# Fitting a nanobody to a DinB-like protein

A phenylalanine sits among small alanines and glycines on a helix of the target, a DinB-like domain-containing protein from Chloroflexota. Charged helical residues and a loop lie nearby. The binder is a nanobody, with binding loops CDR1, CDR2 and CDR3. All structures and binding outcomes here come from computation, not experiment.

Target: MSRQEIVDTLRALPGEIEALVRDLDEEALRRRPAPDQWSIKEVCAHLRDSLEIDGERIRRMLEEDEPSISSYDQEALAREGNYQSVSMPLVLTALRAFSGGNAYVLEGLSEEQWQRGGRHEERGPISVGGYAEQQAEHVRAHLEQIRGLRPAPGR

Starting nanobody: EVQLVESGGGLVQPGGSLRLSCTTSTSLSNFYLLGWYRQAPGKQRELVASISRRFFTYYADSMKGRFTISRDNARNTVFLEMNNLTTEDTAVYYCNAISPSGSRGEEEYWGQGTQVTVSS

Co-folded model of the target and the binder:
């Protein structure tokens, strides 16, 4: 994925989420397809939190020399964050800030900065560019997940 | 109860600068997102800039390069430095804060606003 494709993906995310959710009521937003699967609301809250963490990790790779990047527990964040109780307008506000901000930073990087590295606890060596690509792929995967969770047309 | 108090507004000529302050009654670390919004007469409230608990900043496209958001955790204060102001920047500026969700969901807080008027 090119740098411009990554940037475009992150810039488009808040608008794509808004379009996918603006006609949904609370019942549709909170519906879990199974007890162990996230609702649309939970996926959106997860994206918000992951994008903030992504921004912090990228900042550290730009400012520190080979920083160590720890794994985080998505399920613990979801429980502690009360994801089924979030306000979708406030989640969208945060998504605009975090995803838009990440795109802005990435677009302005020099090639040297793009190649700066870190060490991921589970995945080993990674560059800013490699991390940014994983971020965009994660966003696209969750957008597809949200599309699949929407009620069928004509319902 | 959480309170947000803006200050620093006033009358300024085009091309001028202002620094807005927003002091909160509790630690800034209690909020995951802080921001400045503005509302011009007859218009909807719009985002100007935001800053996260992790110091990540975001600016609306029309404000890029002219406005700077920052935070001072020790003073519980968020700042908006506004430069090269134009008459289109005339509005009431509001401080906003969003806390993490409790058992009842996320909480959003607003200040009372501070007027900025750009006029020759």
């Amino acid at each position: 994925m090119s740098r411009q494709e990554i940037v475009d993906t992150l810039r488009a995310l808040p608008g794509e989420i808004e379009a996918l959710v603006r006609d949904l009521d609370e019942e549709a937003l909170r519906r879990r397809p199974a007890p162990d699967q996230w609702s649309i609301k939970e996926v959106c809250a997860h994206l918000r939190d992951s994008l903030e963490i992504d921004g912090e990790r990228i900042r550290r790779m730009l400012e520190e020399d080979e920083p160590s990047i720890s794994s985080y527990d998505q399920e613990a964040l979801a429980r502690e964050g009360n994801y089924q109780s979030v306000s979708m307008p406030l989640v969208l506000t945060a998504l605009r800030a975090f995803s838009g901000g990440n795109a802005y930073v990435l677009e302005g990087l020099s090639e040297e900065q793009w190649q700066r590295g870190g060490r991921h606890e589970e995945r080993g060596p990674i560059s800013v560019g490699g991390y940014a690509e994983q971020q965009a792929e994660h966003v696209r995967a969750h957008l597809e997940q949200i599309r699949g969770l929407r009620p069928a047309p004509g319902r | 109860e959480v309170q947000l108090v803006e200050s620093g507004g006033g009358l300024v000529q085009p091309g001028g600068s202002l620094r807005l302050s927003c002091t909160t009654s509790t630690s800034l670390s209690n909020f995951y997102l802080l921001g400045w919004y503005r509302q011009a007469p007859g218009k909807q409230r719009e985002l100007v800039a935001s800053i996260s608990r992790r110091f990540f900043t975001y600016y609306a496209d029309s404000m890029k390069g002219r406005f700077t958001i920052s935070r001072d955790n020790a003073r519980n204060t968020v700042f908006l430095e506004m430069n090269n102001l134009t008459t289109e920047d005339t509005a009431v500026y509001y401080c906003n804060a969003i806390s993490p969700s409790g058992s009842r969901g996320e909480e959003e807080y607003w200040g009372q606003g501070t007027q900025v008027t750009v006029s020759s």

Numbering is sequential along each chain, not by an antibody scheme. Residues belong to the nanobody unless marked as the target's. Each trial alters the best design so far and is compared with it.

## CDR1 and its partners across the helices

Trial 1. What follows from proline in place of Leu33 and valine in place of CDR3's Ser103? Leu33 packs against target Thr93, Ala94 and Ala97; Ser103 grazes target Asn82.

Result: Predicted affinity is far lower, with no reliable pose. Proline may distort CDR1, but the two changes cannot be separated.

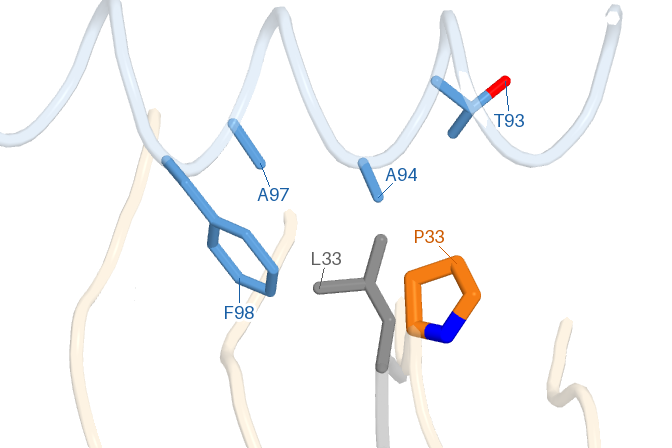
Proline in place of Leu33, overlaid on the earlier pose by target Thr93, Ala94, Ala97 and Phe98, with the old side chain gray, the new orange and the target blue. These views use one predicted model apiece and draw its polar contacts as dashes; some don't hold up in repeat predictions, and the text doesn't count them.

Trial 2. How does isoleucine fare in place of CDR2's Tyr58, which rests on target Ala97 and Gly100?

Result: The change is predicted to impair binding. The pose shifts, and Ile58 meets target Arg96 and Ala97 but not Gly100. A flat ring probably covers this stretch of small residues better.

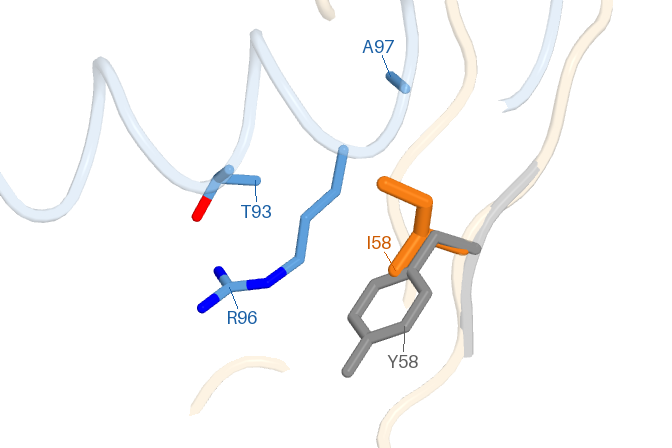
Isoleucine in place of Tyr58, shown in the new pose with target Thr93, Arg96 and Ala97.

Trial 3. What about isoleucine alone in place of Leu33, against target Thr93, Ala94 and Ala97?

Result: Predicted affinity falls sharply, and no dependable pose emerges. The two residues are isomers, so shape likely matters here as well as hydrophobicity.

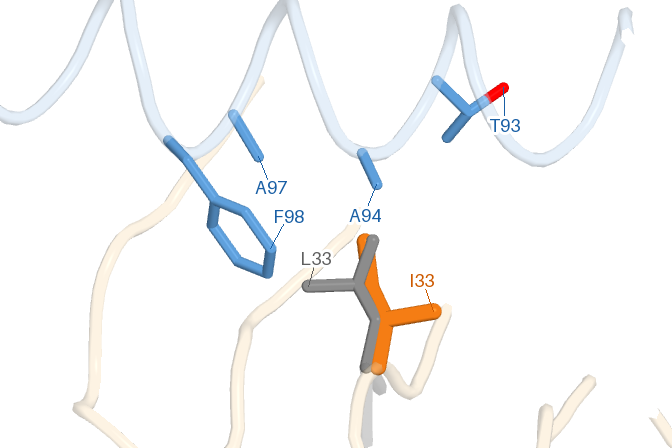
Isoleucine in place of Leu33, near target Thr93, Ala94, Ala97 and Phe98.

Trial 4. What happens with glutamine in place of Tyr32 and methionine in place of CDR3's Gly105? Tyr32 packs against and hydrogen-bonds to target Arg48; Gly105 brushes target Ser85.

Result: Predicted affinity is much higher, and both changes are kept. Gln32 hydrogen-bonds to target Asp49 and Glu52 and packs against Glu52 and Phe98, while Met105 makes no lasting contact. Ser101 now bonds to target Arg48, which loses its salt bridge with Glu106. An amide suits the acidic pair, making Gln32 the likelier, though unproven, cause.

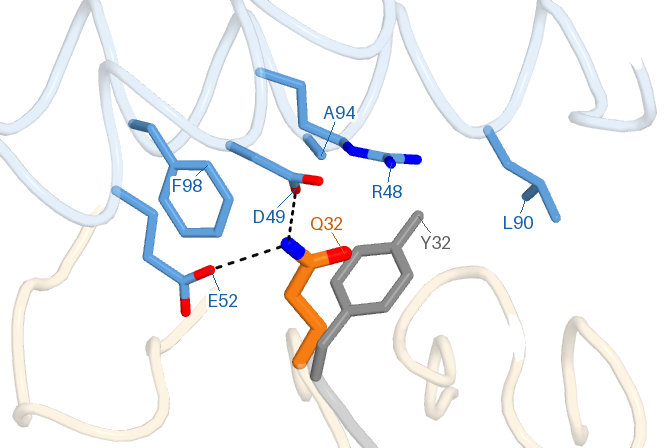
Glutamine in place of Tyr32, with target Arg48, Asp49, Glu52 and Phe98.

## Around target Arg48 and Phe98

Trial 5. What comes of tyrosine in place of Gln32 and proline in place of Ser101? Gln32 bonds to target Asp49 and Glu52; Ser101 bonds to target Arg48 and touches Gly81 and Tyr83.

Result: The pair is predicted to impair binding severely. Tyr32 merely packs against target Arg48, and Pro101 against target Val86. The lost hydrogen bonds at either position could be responsible.

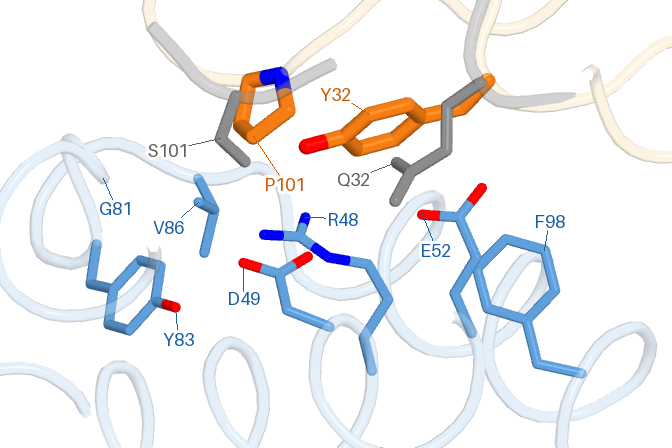
Tyrosine in place of Gln32 and proline in place of Ser101, with target Arg48, Asp49, Glu52 and Val86.

Trial 6. How does alanine do in place of CDR2's Ser52, which lies against target Phe98?

Result: It is predicted to improve binding and is carried forward. Ala52 touches the same ring, so the contacts show no obvious gain. A methyl group may suit that nonpolar face better than a hydroxyl.

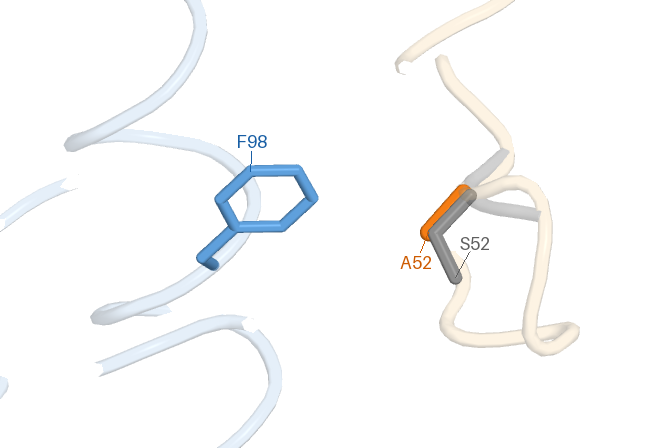
Alanine in place of Ser52, beside target Phe98.

Trial 7. What does proline alone do in place of Ser101, the partner of target Arg48, Gly81 and Tyr83?

Result: Predicted affinity is far lower. Pro101 touches target Arg48 and Gly81 without hydrogen bonding. Gln32 loses its bond to target Asp49, and Gly102 its backbone bond to target Gly81. The serine appears to support a wider polar network.

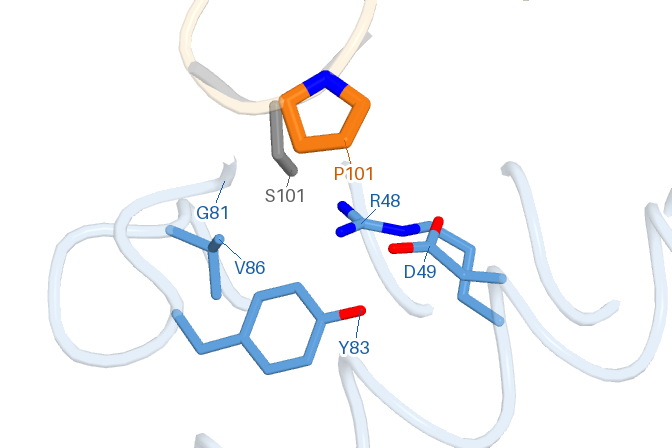
Proline in place of Ser101, with target Arg48, Gly81 and Tyr83.

Trial 8. What about asparagine in place of Ser101 and proline in place of Gly102? Ser101 bonds to target Arg48, and Gly102 pairs backbone to backbone with target Gly81.

Result: Predicted affinity is lower. Asn101 bonds instead to the backbone of target Glu80, while Pro102, which lacks a backbone NH, lies against target Asn82, Ser85 and Val86. The new contacts apparently fail to replace the old.

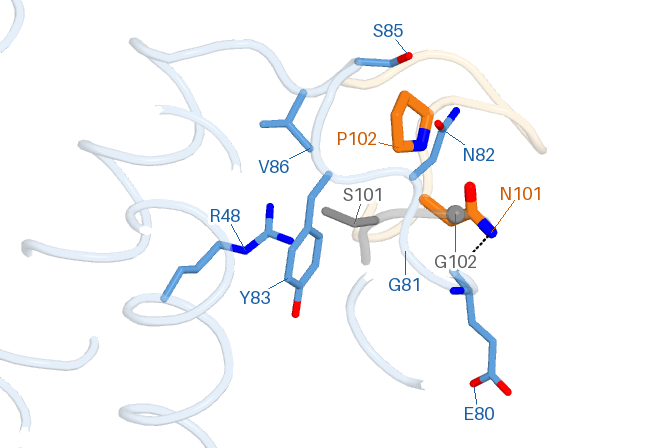
Asparagine in place of Ser101 and proline in place of Gly102, with target Arg48, Glu80, Gly81 and Val86.

## CDR2 and CDR3 on either side of the site

Trial 9. What follows from serine in place of Arg54 and valine in place of Phe56? At this stage Arg54 touches target Glu56, and Phe56 touches target Gly55 and Val105.

Result: Together they are predicted to improve binding greatly, and both stay. Ser54 still touches target Glu56 and bonds through its backbone to target Arg59. Val56 sits on target Gly101, and Tyr58 gains contact with target Arg96 and Gly100. Less bulk may let CDR2 settle closer, though neither change is tested alone.

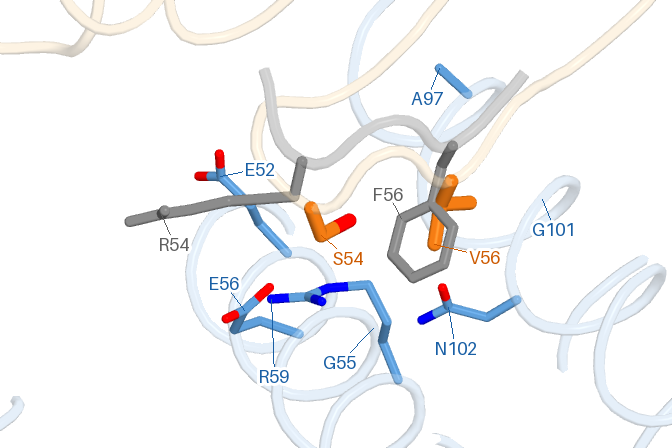
Serine in place of Arg54 and valine in place of Phe56, with target Gly55, Glu56, Arg59 and Gly101.

Trial 10. How does glutamine fare in place of Gly102, the backbone partner of target Gly81?

Result: Predicted affinity hardly moves, and glycine stays. Gln102 packs against target Glu80 and Gly81 without the backbone bond, suggesting that this bond is replaceable.

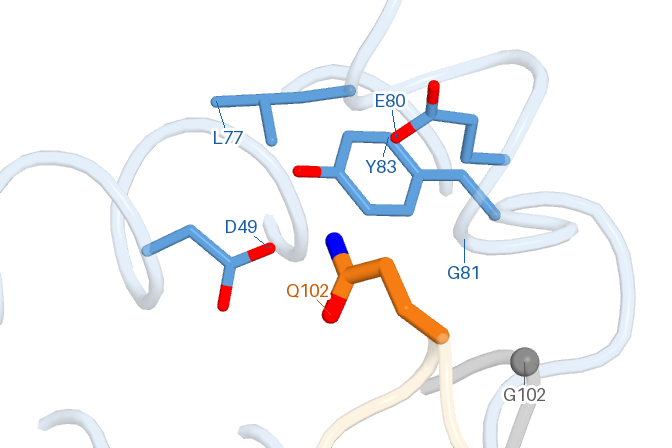
Glutamine in place of Gly102, near target Glu80 and Gly81.

Trial 11. What happens with alanine in place of Ser54 and aspartate in place of CDR3's Glu108? Ser54 meets target Glu56 and Arg59; Glu108 leans on target Leu90.

Result: Predicted affinity is about level, so neither is adopted. The packing against target Glu56 and Leu90 persists, and the lost bond to target Arg59 seems to matter little.

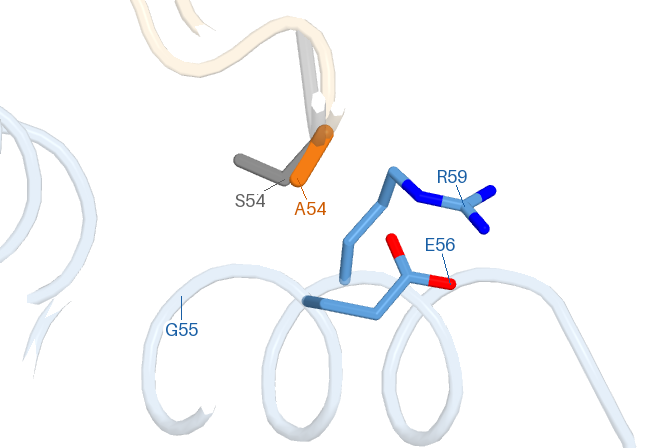
Alanine in place of Ser54, with target Gly55, Glu56 and Arg59.

Trial 12. What comes of glutamate in place of CDR2's Ser50 and valine in place of Ser101? Ser50 skims target Ala97, while Ser101 bonds to target Arg48.

Result: The pair is predicted to impair binding, although Glu50 forms a salt bridge with target Arg96. Val101 packs against target Arg48, Gly81, Tyr83 and Val86 but has no hydroxyl to bond with. That loss, or crowding at position 50, may explain the decline.

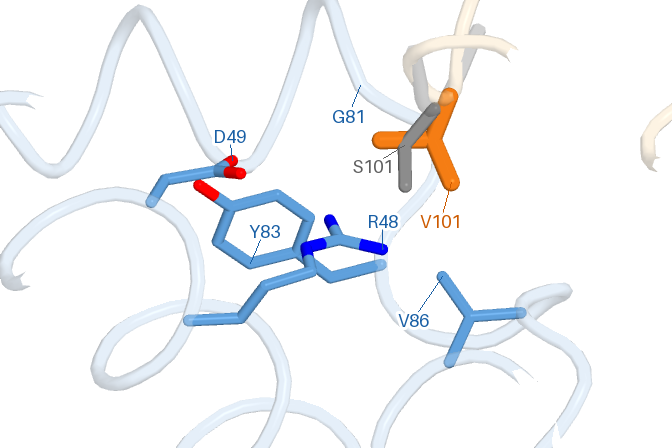
Valine in place of Ser101, with target Arg48, Gly81, Tyr83 and Val86.

Trial 13. How does arginine do in place of Ser50, at the edge of target Ala97?

Result: Predicted affinity drops steeply, despite packing against target Thr93 and Ala97. A bulky positive side chain near target Arg96 may bring crowding and repulsion.

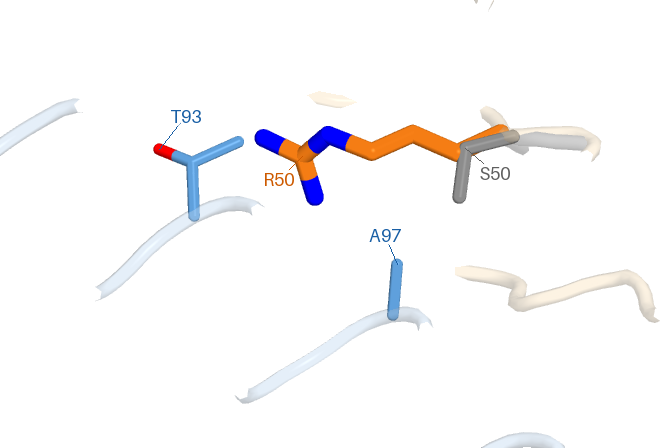
Arginine in place of Ser50, beside target Thr93 and Ala97.

## The target's loop and the flanks of CDR2

Trial 14. What about proline in place of CDR3's Glu107, which lightly touches target Ser85, Val86, Ser87 and Leu90?

Result: Predicted binding is essentially unchanged, and glutamate stays. Pro107 only brushes target Leu90, so this position seems peripheral.

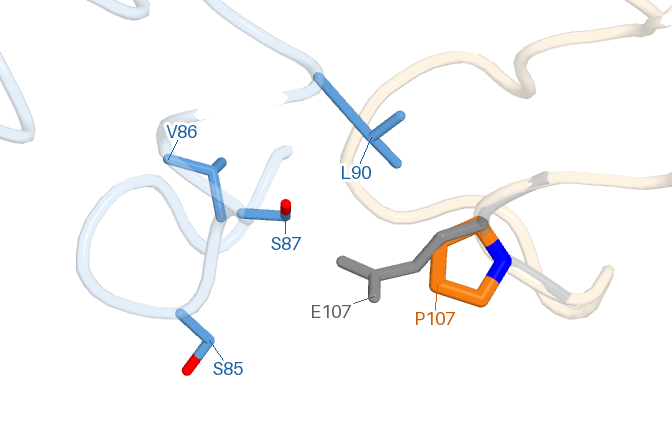
Proline in place of Glu107, near target Ser85, Val86, Ser87 and Leu90.

Trial 15. What does isoleucine do in place of Phe55, which has no consistent target contact?

Result: Predicted affinity is similar, and phenylalanine remains. Ile55 reaches target Arg59, but that contact apparently adds little.

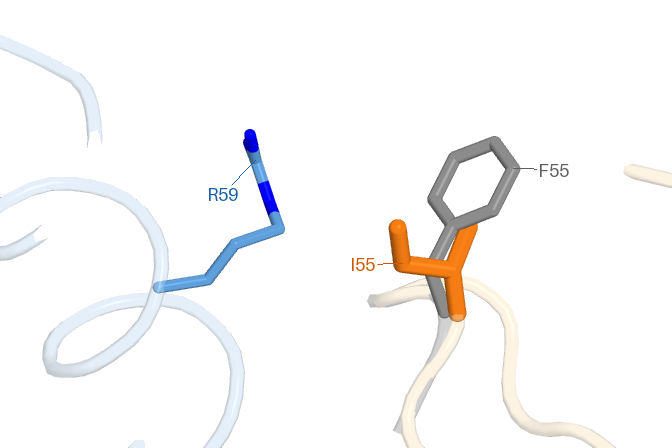
Isoleucine in place of Phe55, beside target Arg59.

Trial 16. What follows from arginine in place of Tyr58 and aspartate in place of Glu108? Tyr58 covers target Arg96, Ala97 and Gly100; Glu108 touches target Leu90.

Result: Predicted affinity is far lower, and the model finds no convincing pose. Asp108 was tolerated in trial 11, which points to Arg58, probably because it removes the ring and adds positive charge near target Arg96.

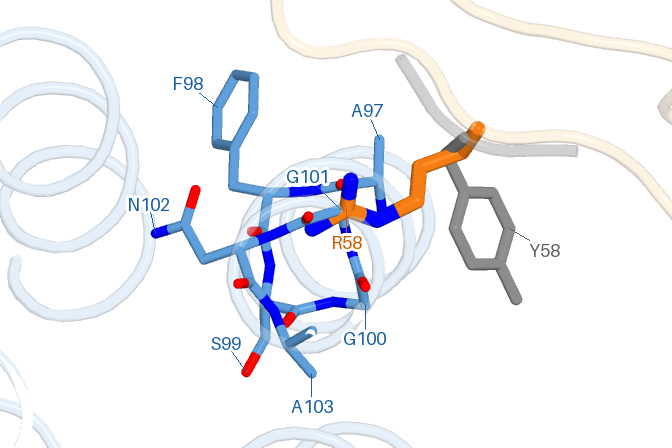
Arginine in place of Tyr58, overlaid on the earlier pose by target Ala97, Phe98 and Gly100.

## The whole interface

The best design comes from trial 9 and carries Gln32, Ala52, Ser54, Val56 and Met105. Its interface is modelled with confidence, and its predicted affinity is far higher than at the start.

Final nanobody: EVQLVESGGGLVQPGGSLRLSCTTSTSLSNFQLLGWYRQAPGKQRELVASIARSFVTYYADSMKGRFTISRDNARNTVFLEMNNLTTEDTAVYYCNAISPSGSRMEEEYWGQGTQVTVSS

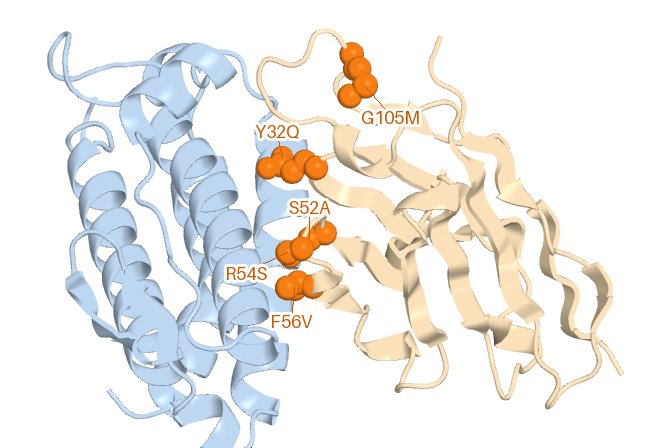
The final complex, with the target pale blue, the nanobody pale orange and the changed side chains as orange spheres.

Along the target helix bearing Ala97 and Phe98, the predictions favor closely fitted side chains: leucine at nanobody position 33, alanine at 52 and a tyrosine ring at 58, with serine retained at 50. Compact residues at 54 and 56 are favored as a pair.

On the polar side, they favor Gln32, introduced together with Met105, facing target Asp49 and Glu52, and Ser101 bonding to target Arg48. Arg53 also forms a salt bridge with target Glu52, and Ile98 packs against target Leu90 and Thr93, though neither is varied. Positions 55, 102, 107 and 108 look more forgiving.

The predictions argue against isoleucine at 33 or 58, proline at 101, and arginine near target Arg96. Added contacts alone do not ensure higher predicted affinity, especially when they come at the cost of the hydrogen bond from Ser101 to target Arg48.